Interviewer: What is the target, and where does the binder sit on it?

Designer: It is a DUF1828 domain-containing protein from Companilactobacillus. The site combines a helical face with a nearby strand and loops, and an 84-residue minibinder meets it with its second and third helices. The structures and effects described here all come from a structure prediction model, with no binding measurements behind them.

Interviewer: The target sequence is: MTSIANDKKKRESKMDNDSYLTFPFEMGTLKEIKIRKIISGDQISLTDDGKVVRELILAGIGLNQVQECATKFGVDFDNQTLTITTDIDHVKMAKDKILQTMLLLATR

The starting binder is: MSKFEKKLKKKIKKAKKAAKTAEGAAAALQKVARLYEELLAAEGVSPKDRIRLRKLALKALFFLRQLYISLYHEEEEEEEEEEQ

Folding the sequences together gives this model.
Amino acid sequence: MTSIANDKKKRESKMDNDSYLTFPFEMGTLKEIKIRKIISGDQISLTDDGKVVRELILAGIGLNQVQECATKFGVDFDNQTLTITTDIDHVKMAKDKILQTMLLLATR
Amino acid sequence: MSKFEKKLKKKIKKAKKAAKTAEGAAAALQKVARLYEELLAAEGVSPKDRIRLRKLALKALFFLRQLYISLYHEEEEEEEEEEQ
């Protein structure tokens, strides 16, 4: 029983290079927010894969509102997907920006 | 002050006390947002009440979002220190 929990943590640790960041924040049908972390060379991209945006749209948030908020925080909004790409040394800043975008839209 | 405003202020106060971790702040943020939506849909809420509730709610939600991000960063830094 406890071994299952330990295995889960180890697998998540091994997946840090191309893995998910999980935030305990419910949104529509999502039990938590998952952001995909993609490392390519010296760059990192964080993206909602359109899943958070879809929930926002279903909740009545307009695409213009998403774009305005994304622009405010320096997050790209394209193909109904939120993405931020930066060099790998600025991951903390990128996490902050995409979180602020999603949280502001989700709690307005 | 209306009963709706009093109820929201009480929830905000509890939310701030409960927001000691990132997980707690996220839950607190959602509880305040949920109550705000419920109050706006409640019968007997006047247009003046809606304006007051919106002002109070937006200020509180902004604070809680900033608090959540701050707690998230502190907890992430603690995890990095433990790994080293």
């Amino acid at each position: 029983m406890t071994s299952i929990a330990n295995d889960k943590k180890k697998r998540e640790s091994k997946m840090d290079n191309d893995s998910y960041l999980t935030f305990p924040f419910e949104m529509g049908t999502l039990k938590e927010i998952k952001i995909r972390k993609i490392i390519s060379g010296d760059q990192i991209s964080l993206t909602d894969d359109g899943k958070v945006v879809r929930e926002l749209i279903l909740a009545g948030i307009g695409l213009n509102q998403v774009q305005e908020c994304a622009t405010k925080f320096g997050v790209d909004f394209d193909n109904q997907t939120l993405t931020i790409t930066t060099d790998i040394d600025h991951v903390k800043m990128a996490k902050d920006k995409i979180l602020q975008t999603m949280l502001l839209l989700a709690t307005r | 002050m209306s009963k709706f405003e009093k109820k929201l202020k009480k929830k905000i106060k509890k939310a701030k006390k409960a927001a000691k971790t990132a997980e707690g702040a996220a839950a607190a943020l959602q509880k305040v947002a949920r109550l705000y939506e419920e109050l706006l849909a409640a019968e007997g809420v006047s247009p003046k009440d809606r304006i007051r509730l919106r002002k109070l709610a937006l200020k509180a939600l902004f604070f809680l979002r900033q608090l959540y991000i701050s707690l998230y960063h502190e907890e992430e830094e603690e995890e990095e220190e433990e790994e080293q």

The first mutant carries I69→T in the binder's third helix. What happens?

Designer: I69 rests against the target's Q100 and L103. With threonine, predicted affinity decreases, and the binder cannot be placed with confidence. A smaller, more polar side chain probably covers this part of the target helix less well.

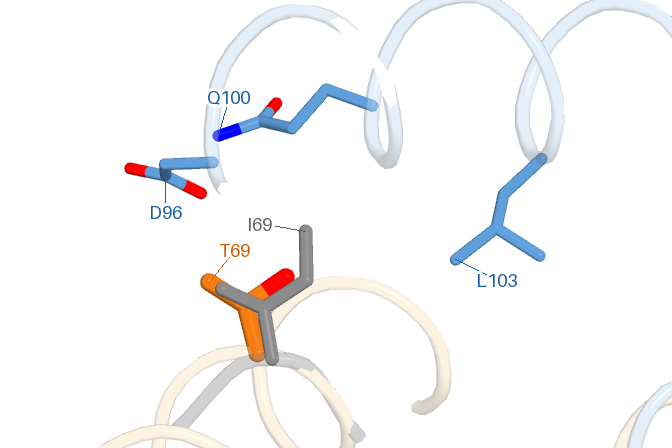
I69→T overlaid on the earlier pose near target D96, Q100 and L103, with the old side chain gray, the new one orange and target residues blue. In every panel, a dashed line is a polar contact in that particular model; a bond that most other predictions lack is treated as absent in the text.

Interviewer: What about Q30→M, in the second helix?

Designer: Q30 lies against target F25 and E26 and hydrogen bonds to the E26 backbone. The mutation is predicted to be harmful, and no reliable pose emerges. Methionine has similar reach but lacks the amide, so the backbone bond may be what is missed.

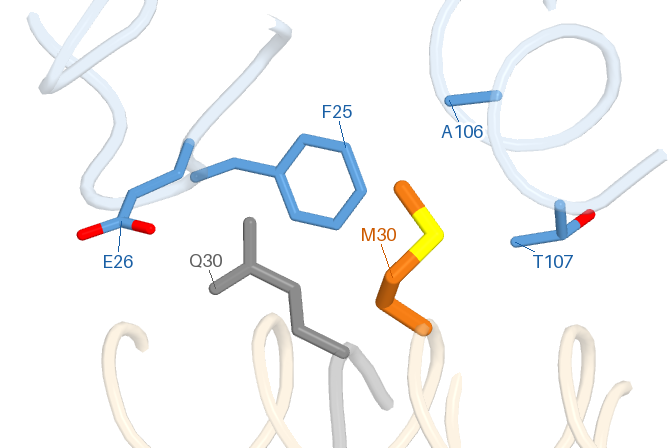
Q30→M with target F25, E26, A106 and T107.

Interviewer: And E76→L, in the third helix?

Designer: E76 packs against target K95 and forms a salt bridge with it. This mutant underperforms in silico. Its placement is uncertain, but leucine cannot pair with a charge, which presumably leaves K95 without a polar partner.

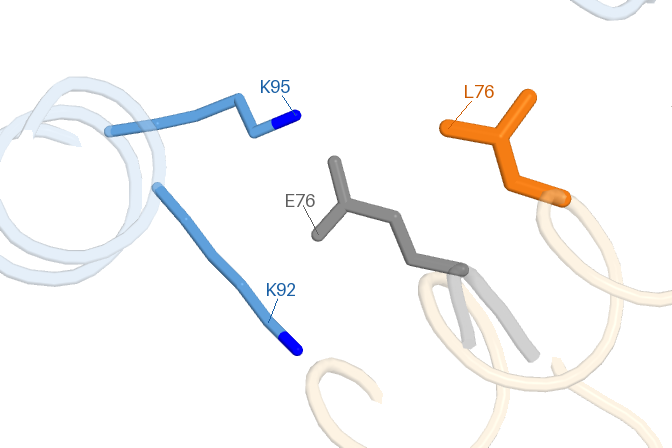
E76→L beside target K92 and K95.

Interviewer: How does R54→A, earlier in that helix, fare?

Designer: R54 sits close to target R108, positive charge beside positive charge. Alanine is expected to reduce affinity, and the binding arrangement becomes unclear. Removing a repulsion would ordinarily help, so the contacts don't explain this result. The starting design remains the running best.

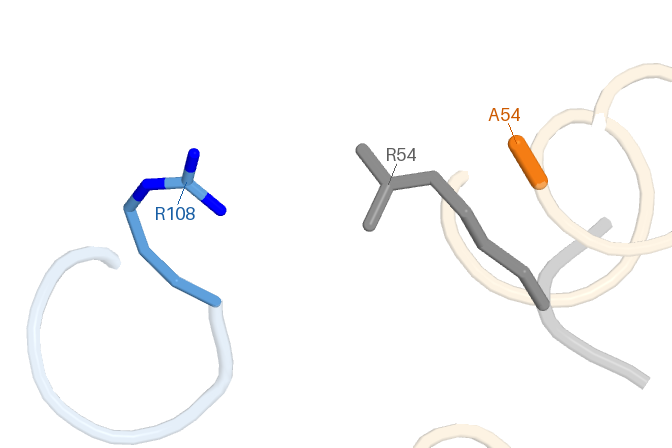
R54→A near target R108.

Interviewer: What does L29→Y do in the second helix?

Designer: L29 touches target F25 and T107. Predicted affinity increases greatly, making this mutant the running best. Y29 still meets F25 and now hydrogen bonds to T107, suggesting that a ring tipped with a hydroxyl suits this partly nonpolar, partly polar spot. Its neighbors adjust too. Binder A26 reaches F25, Y68 moves from target L103 to P24, and binder R65 gives up L104 and its bond to T107 while settling against Q100.

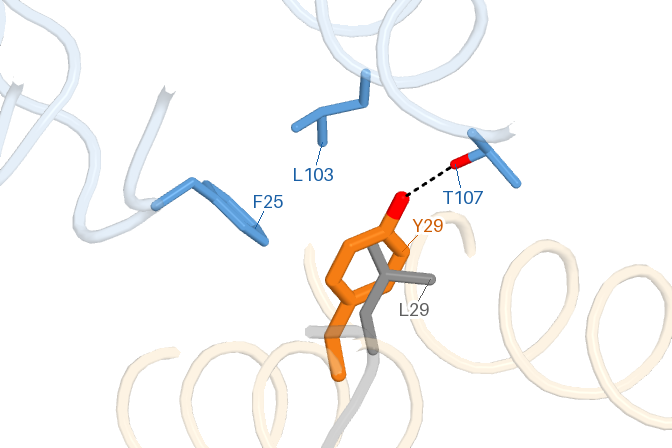
L29→Y among target F25, L103 and T107.

Interviewer: With Y29 carried forward, what comes of E76→W?

Designer: E76 still has its salt bridge to target K95. Tryptophan is predicted to be harmful. It lies against target K92 and K95, while binder Q66 gains a hydrogen bond to Q100, Y72 a contact with K95, and E77 a salt bridge to K92. Apparently these do not make up for the lost charge pair, and glutamate stays.

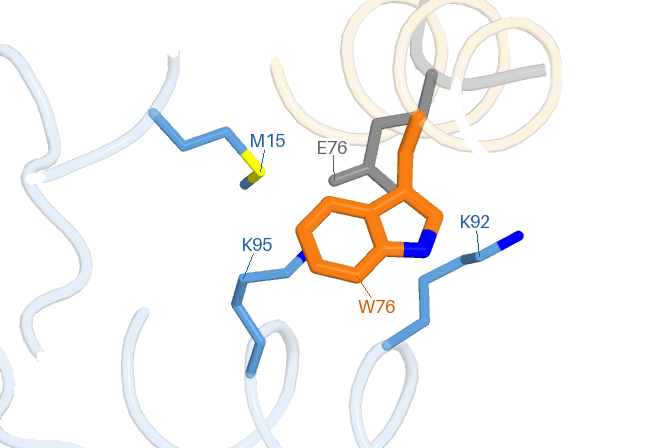
E76→W with target M15, K92 and K95.

Interviewer: Back in the second helix, what about Q30→N?

Designer: In the running best, Q30 touches target F25 and E26 but no longer makes its backbone bond. Asparagine is expected to enhance affinity, and it is kept. N30 preserves the packing and hydrogen bonds to the backbone of target P24 and E26. Being one carbon shorter probably puts its amide at a better distance from the loop.

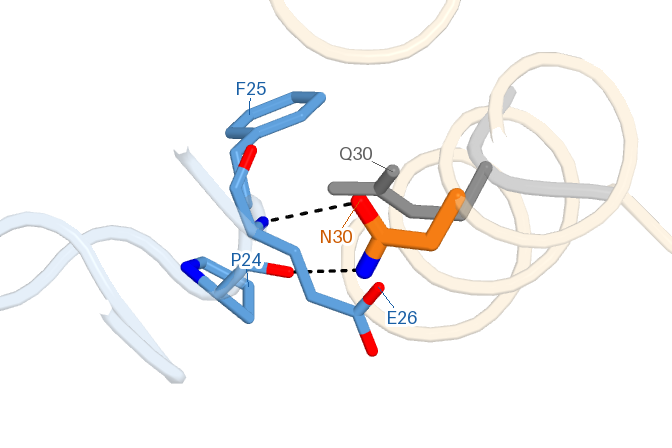
Q30→N beside target P24, F25 and E26.

Interviewer: The next mutant combines Y36→H, Y72→Q and E78→A. Where do those sit?

Designer: Y36, in the second helix, grazes target R108. In the third, Y72 brushes target K95, and E78 has no lasting contact. Predicted affinity is essentially unchanged, so the running best stands. Q72 hydrogen bonds to K95, H36 and A78 have no steady partners, and binder H73 stops packing against target D96. Gains and losses may cancel, but the individual effects cannot be separated.

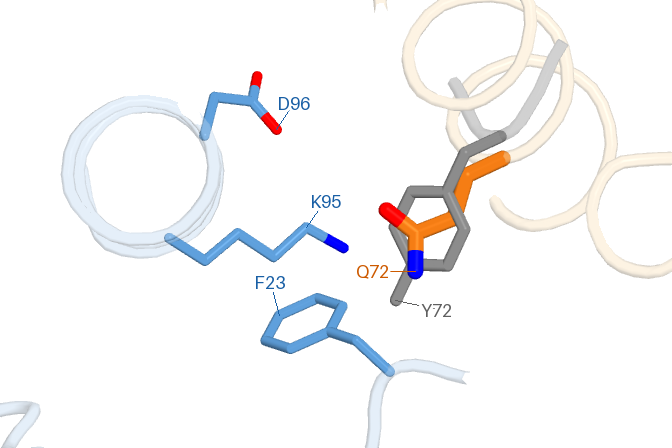
Y72→Q with target F23, K95 and D96.

Interviewer: What about R34→I, R54→I and H73→L together?

Designer: R34, in the second helix, forms a salt bridge with target E26. In the third, R54 now hydrogen bonds to the backbone of target R108, and H73 touches target K92 and D96, hydrogen bonding to the latter. The mutant underperforms badly in silico. Neither isoleucine holds a contact, and L73 keeps only K92. Binder Y29 also loses its packing against L103, as N30 does against F25 and E26, although binder Y36 bonds to the T107 backbone and R65 bonds to Q100 and touches L104. Stripping away polar links is the likely cause, though no single mutation can be blamed.

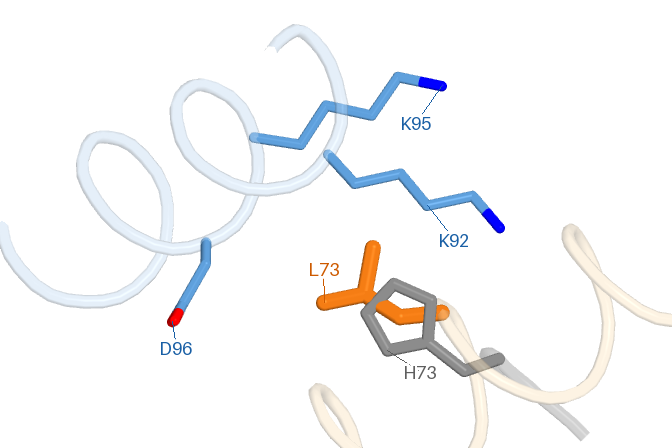
H73→L near target K92, K95 and D96.

Interviewer: How does E76→L fare now that the binder has Y29 and N30?

Designer: Here too, E76 pairs with target K95. Predicted affinity decreases sharply. L76 makes no persistent contact with the target, which supports the idea that K95 needs a polar partner and that E76 supplies it in this design.

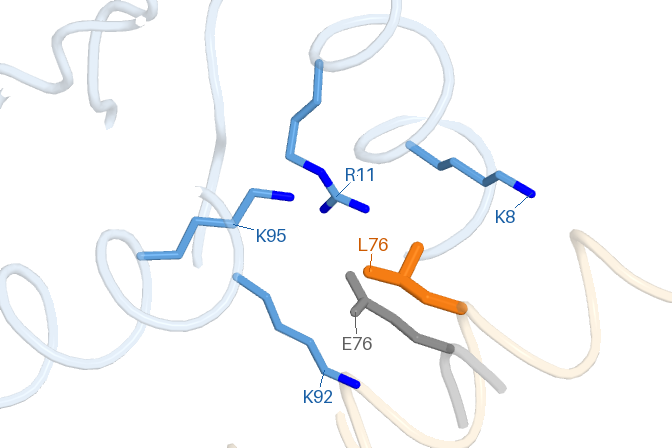
E76→L with target K8, R11, K92 and K95.

Interviewer: And L61→S, in the third helix?

Designer: L61 only skims target T107. Serine is predicted to be harmless, but brings no advantage and is not kept. S61 lightly touches L103 and T107. Elsewhere, binder Y29 bonds to the L103 backbone, E37 pairs with target R108, and Q66 bonds to target Q100. Position 61 seems peripheral enough to tolerate a small polar residue.

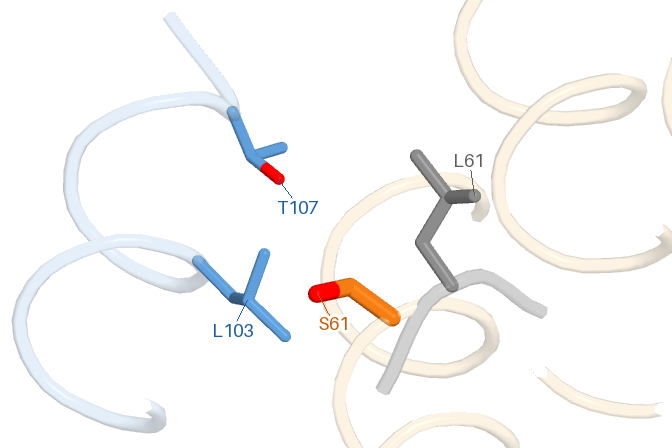
L61→S beside target L103 and T107.

Interviewer: What happens when Y72→Q, E76→L and E78→A come together?

Designer: Beforehand, Y72 brushes target K95, E76 forms the salt bridge with it, and E78 has no regular partner. This mutant outperforms the running best in silico and replaces it, with all three mutations carried forward. Q72 hydrogen bonds to K95, L76 grazes K92 and K95, and A78 remains unengaged. Plausibly Q72 takes over as the lysine's polar partner, making leucine acceptable at 76 although it is predicted to be harmful alone. The gain belongs to the combination.

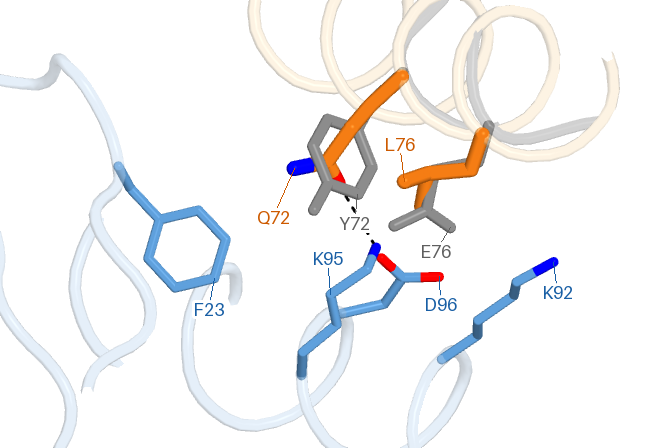
E76→L and Y72→Q with target F23, K92, K95 and D96.

Interviewer: From there, what does Q66→L do?

Designer: Q66, in the third helix, makes only glancing contact with target Q100. Predicted affinity holds about level, so glutamine stays. L66 touches Q100 just as lightly, and binder R65 gains a hydrogen bond to it. Little appears to depend on so marginal a contact at 66.

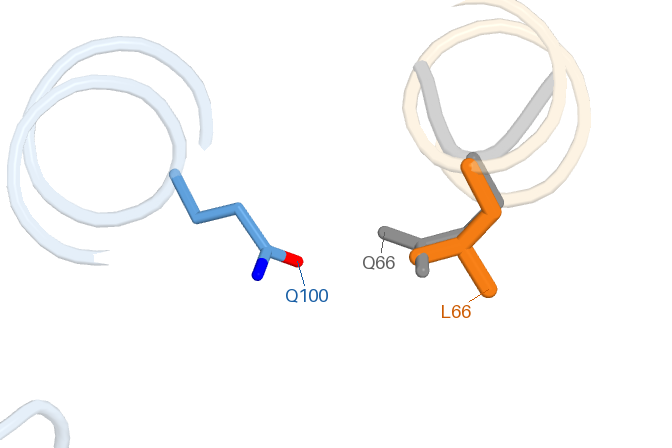
Q66→L near target Q100.

Interviewer: And S70→K, a turn further along?

Designer: S70 has no stable contact with the target. The mutation is predicted to be harmless, without being helpful, and is left behind. K70 finds no partner either, probably because this position lies outside the interface.

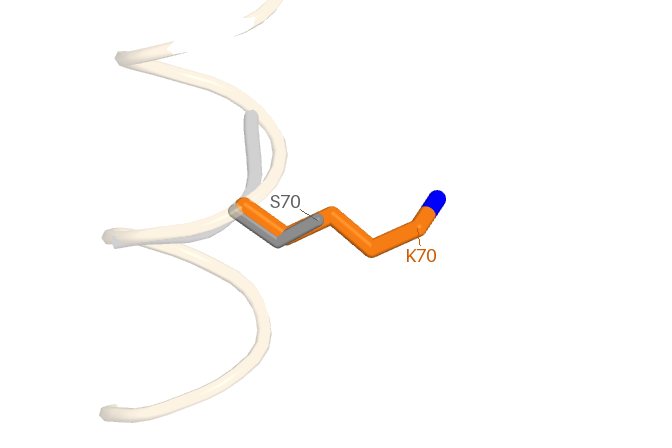
S70→K, with no target residue close enough to draw.

Interviewer: What about L76→F?

Designer: L76 sits lightly against target K92 and K95. Phenylalanine is expected to reduce affinity, so leucine is retained. F76 packs against K92, which does not by itself explain the decline. Taken with the tryptophan mutant, it suggests that bulky rings fit poorly beside these lysines.

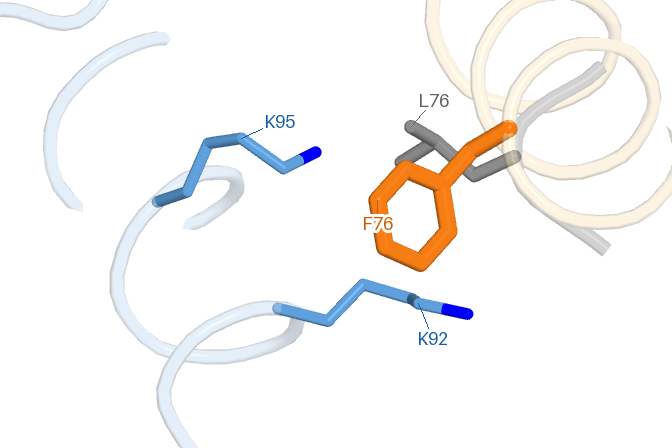
L76→F beside target K92 and K95.

Interviewer: And Y29→L, in the second helix?

Designer: Y29 nestles against target F25 and L103 and hydrogen bonds to T107. On returning to leucine, predicted affinity decreases steeply. L29 keeps only F25, and binder Y68 loses contact with target L99. Tyrosine's reach and hydroxyl seem to matter in this background as well.

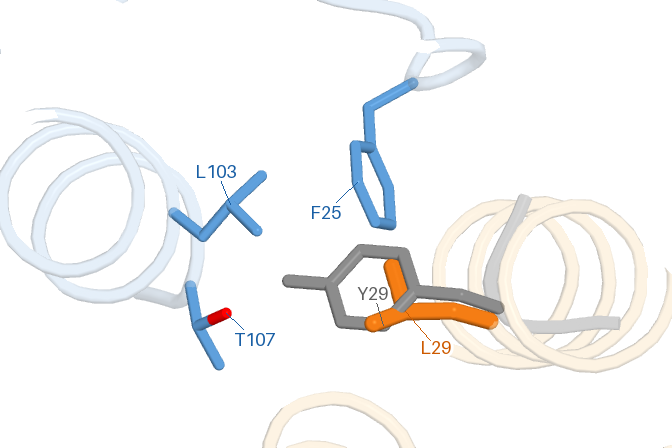
Y29→L among target F25, L103 and T107.

Interviewer: Which design comes out best overall?

Designer: The one carrying L29→Y, Q30→N, Y72→Q, E76→L and E78→A. It far outperforms the start in silico, and its interface is confidently predicted. Its sequence is: MSKFEKKLKKKIKKAKKAAKTAEGAAAAYNKVARLYEELLAAEGVSPKDRIRLRKLALKALFFLRQLYISLQHEELEAEEEEEQ

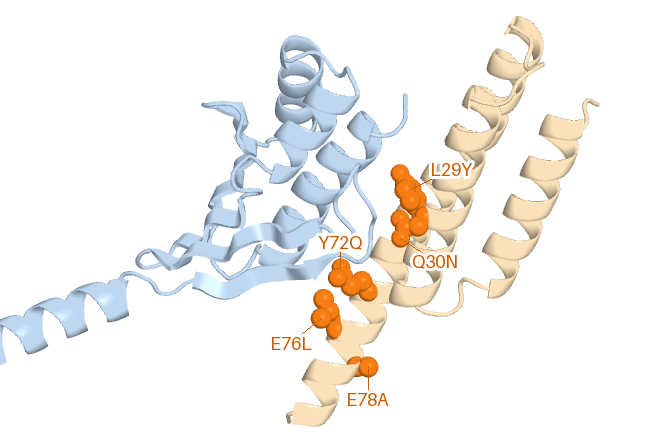
The whole final complex, with the target pale blue, the binder pale orange and side chains that differ from the start as orange spheres.

Interviewer: So what does this target want from a binder?

Designer: On the binder's second helix, the predictions favor tyrosine at 29, spanning target F25, L103 and T107, and a short amide at 30 to bond with the backbone of target P24 and E26. On the third, they favor isoleucine over threonine at 69, against target Q100, and arginine over alanine at 54, which ends up bonding to the backbone of target R108 despite the like charges. Target K95 appears to need a polar partner, either E76 or, in the preferred combination, Q72 accompanied by L76 and A78.

The modelled interface also uses binder Y68 against target F23, P24, F25 and L99, R65 against Q100 and L103, and E80 paired with K92, though no mutant tests these. Binder positions 61, 66 and 70 tolerate the substitutions tried.

The predictions argue against leucine at 29, methionine at 30, large aromatic rings at 76, and making R34, R54 and H73 hydrophobic all at once. They also disfavor removing E76 unless another polar side chain is there to meet the target's K95.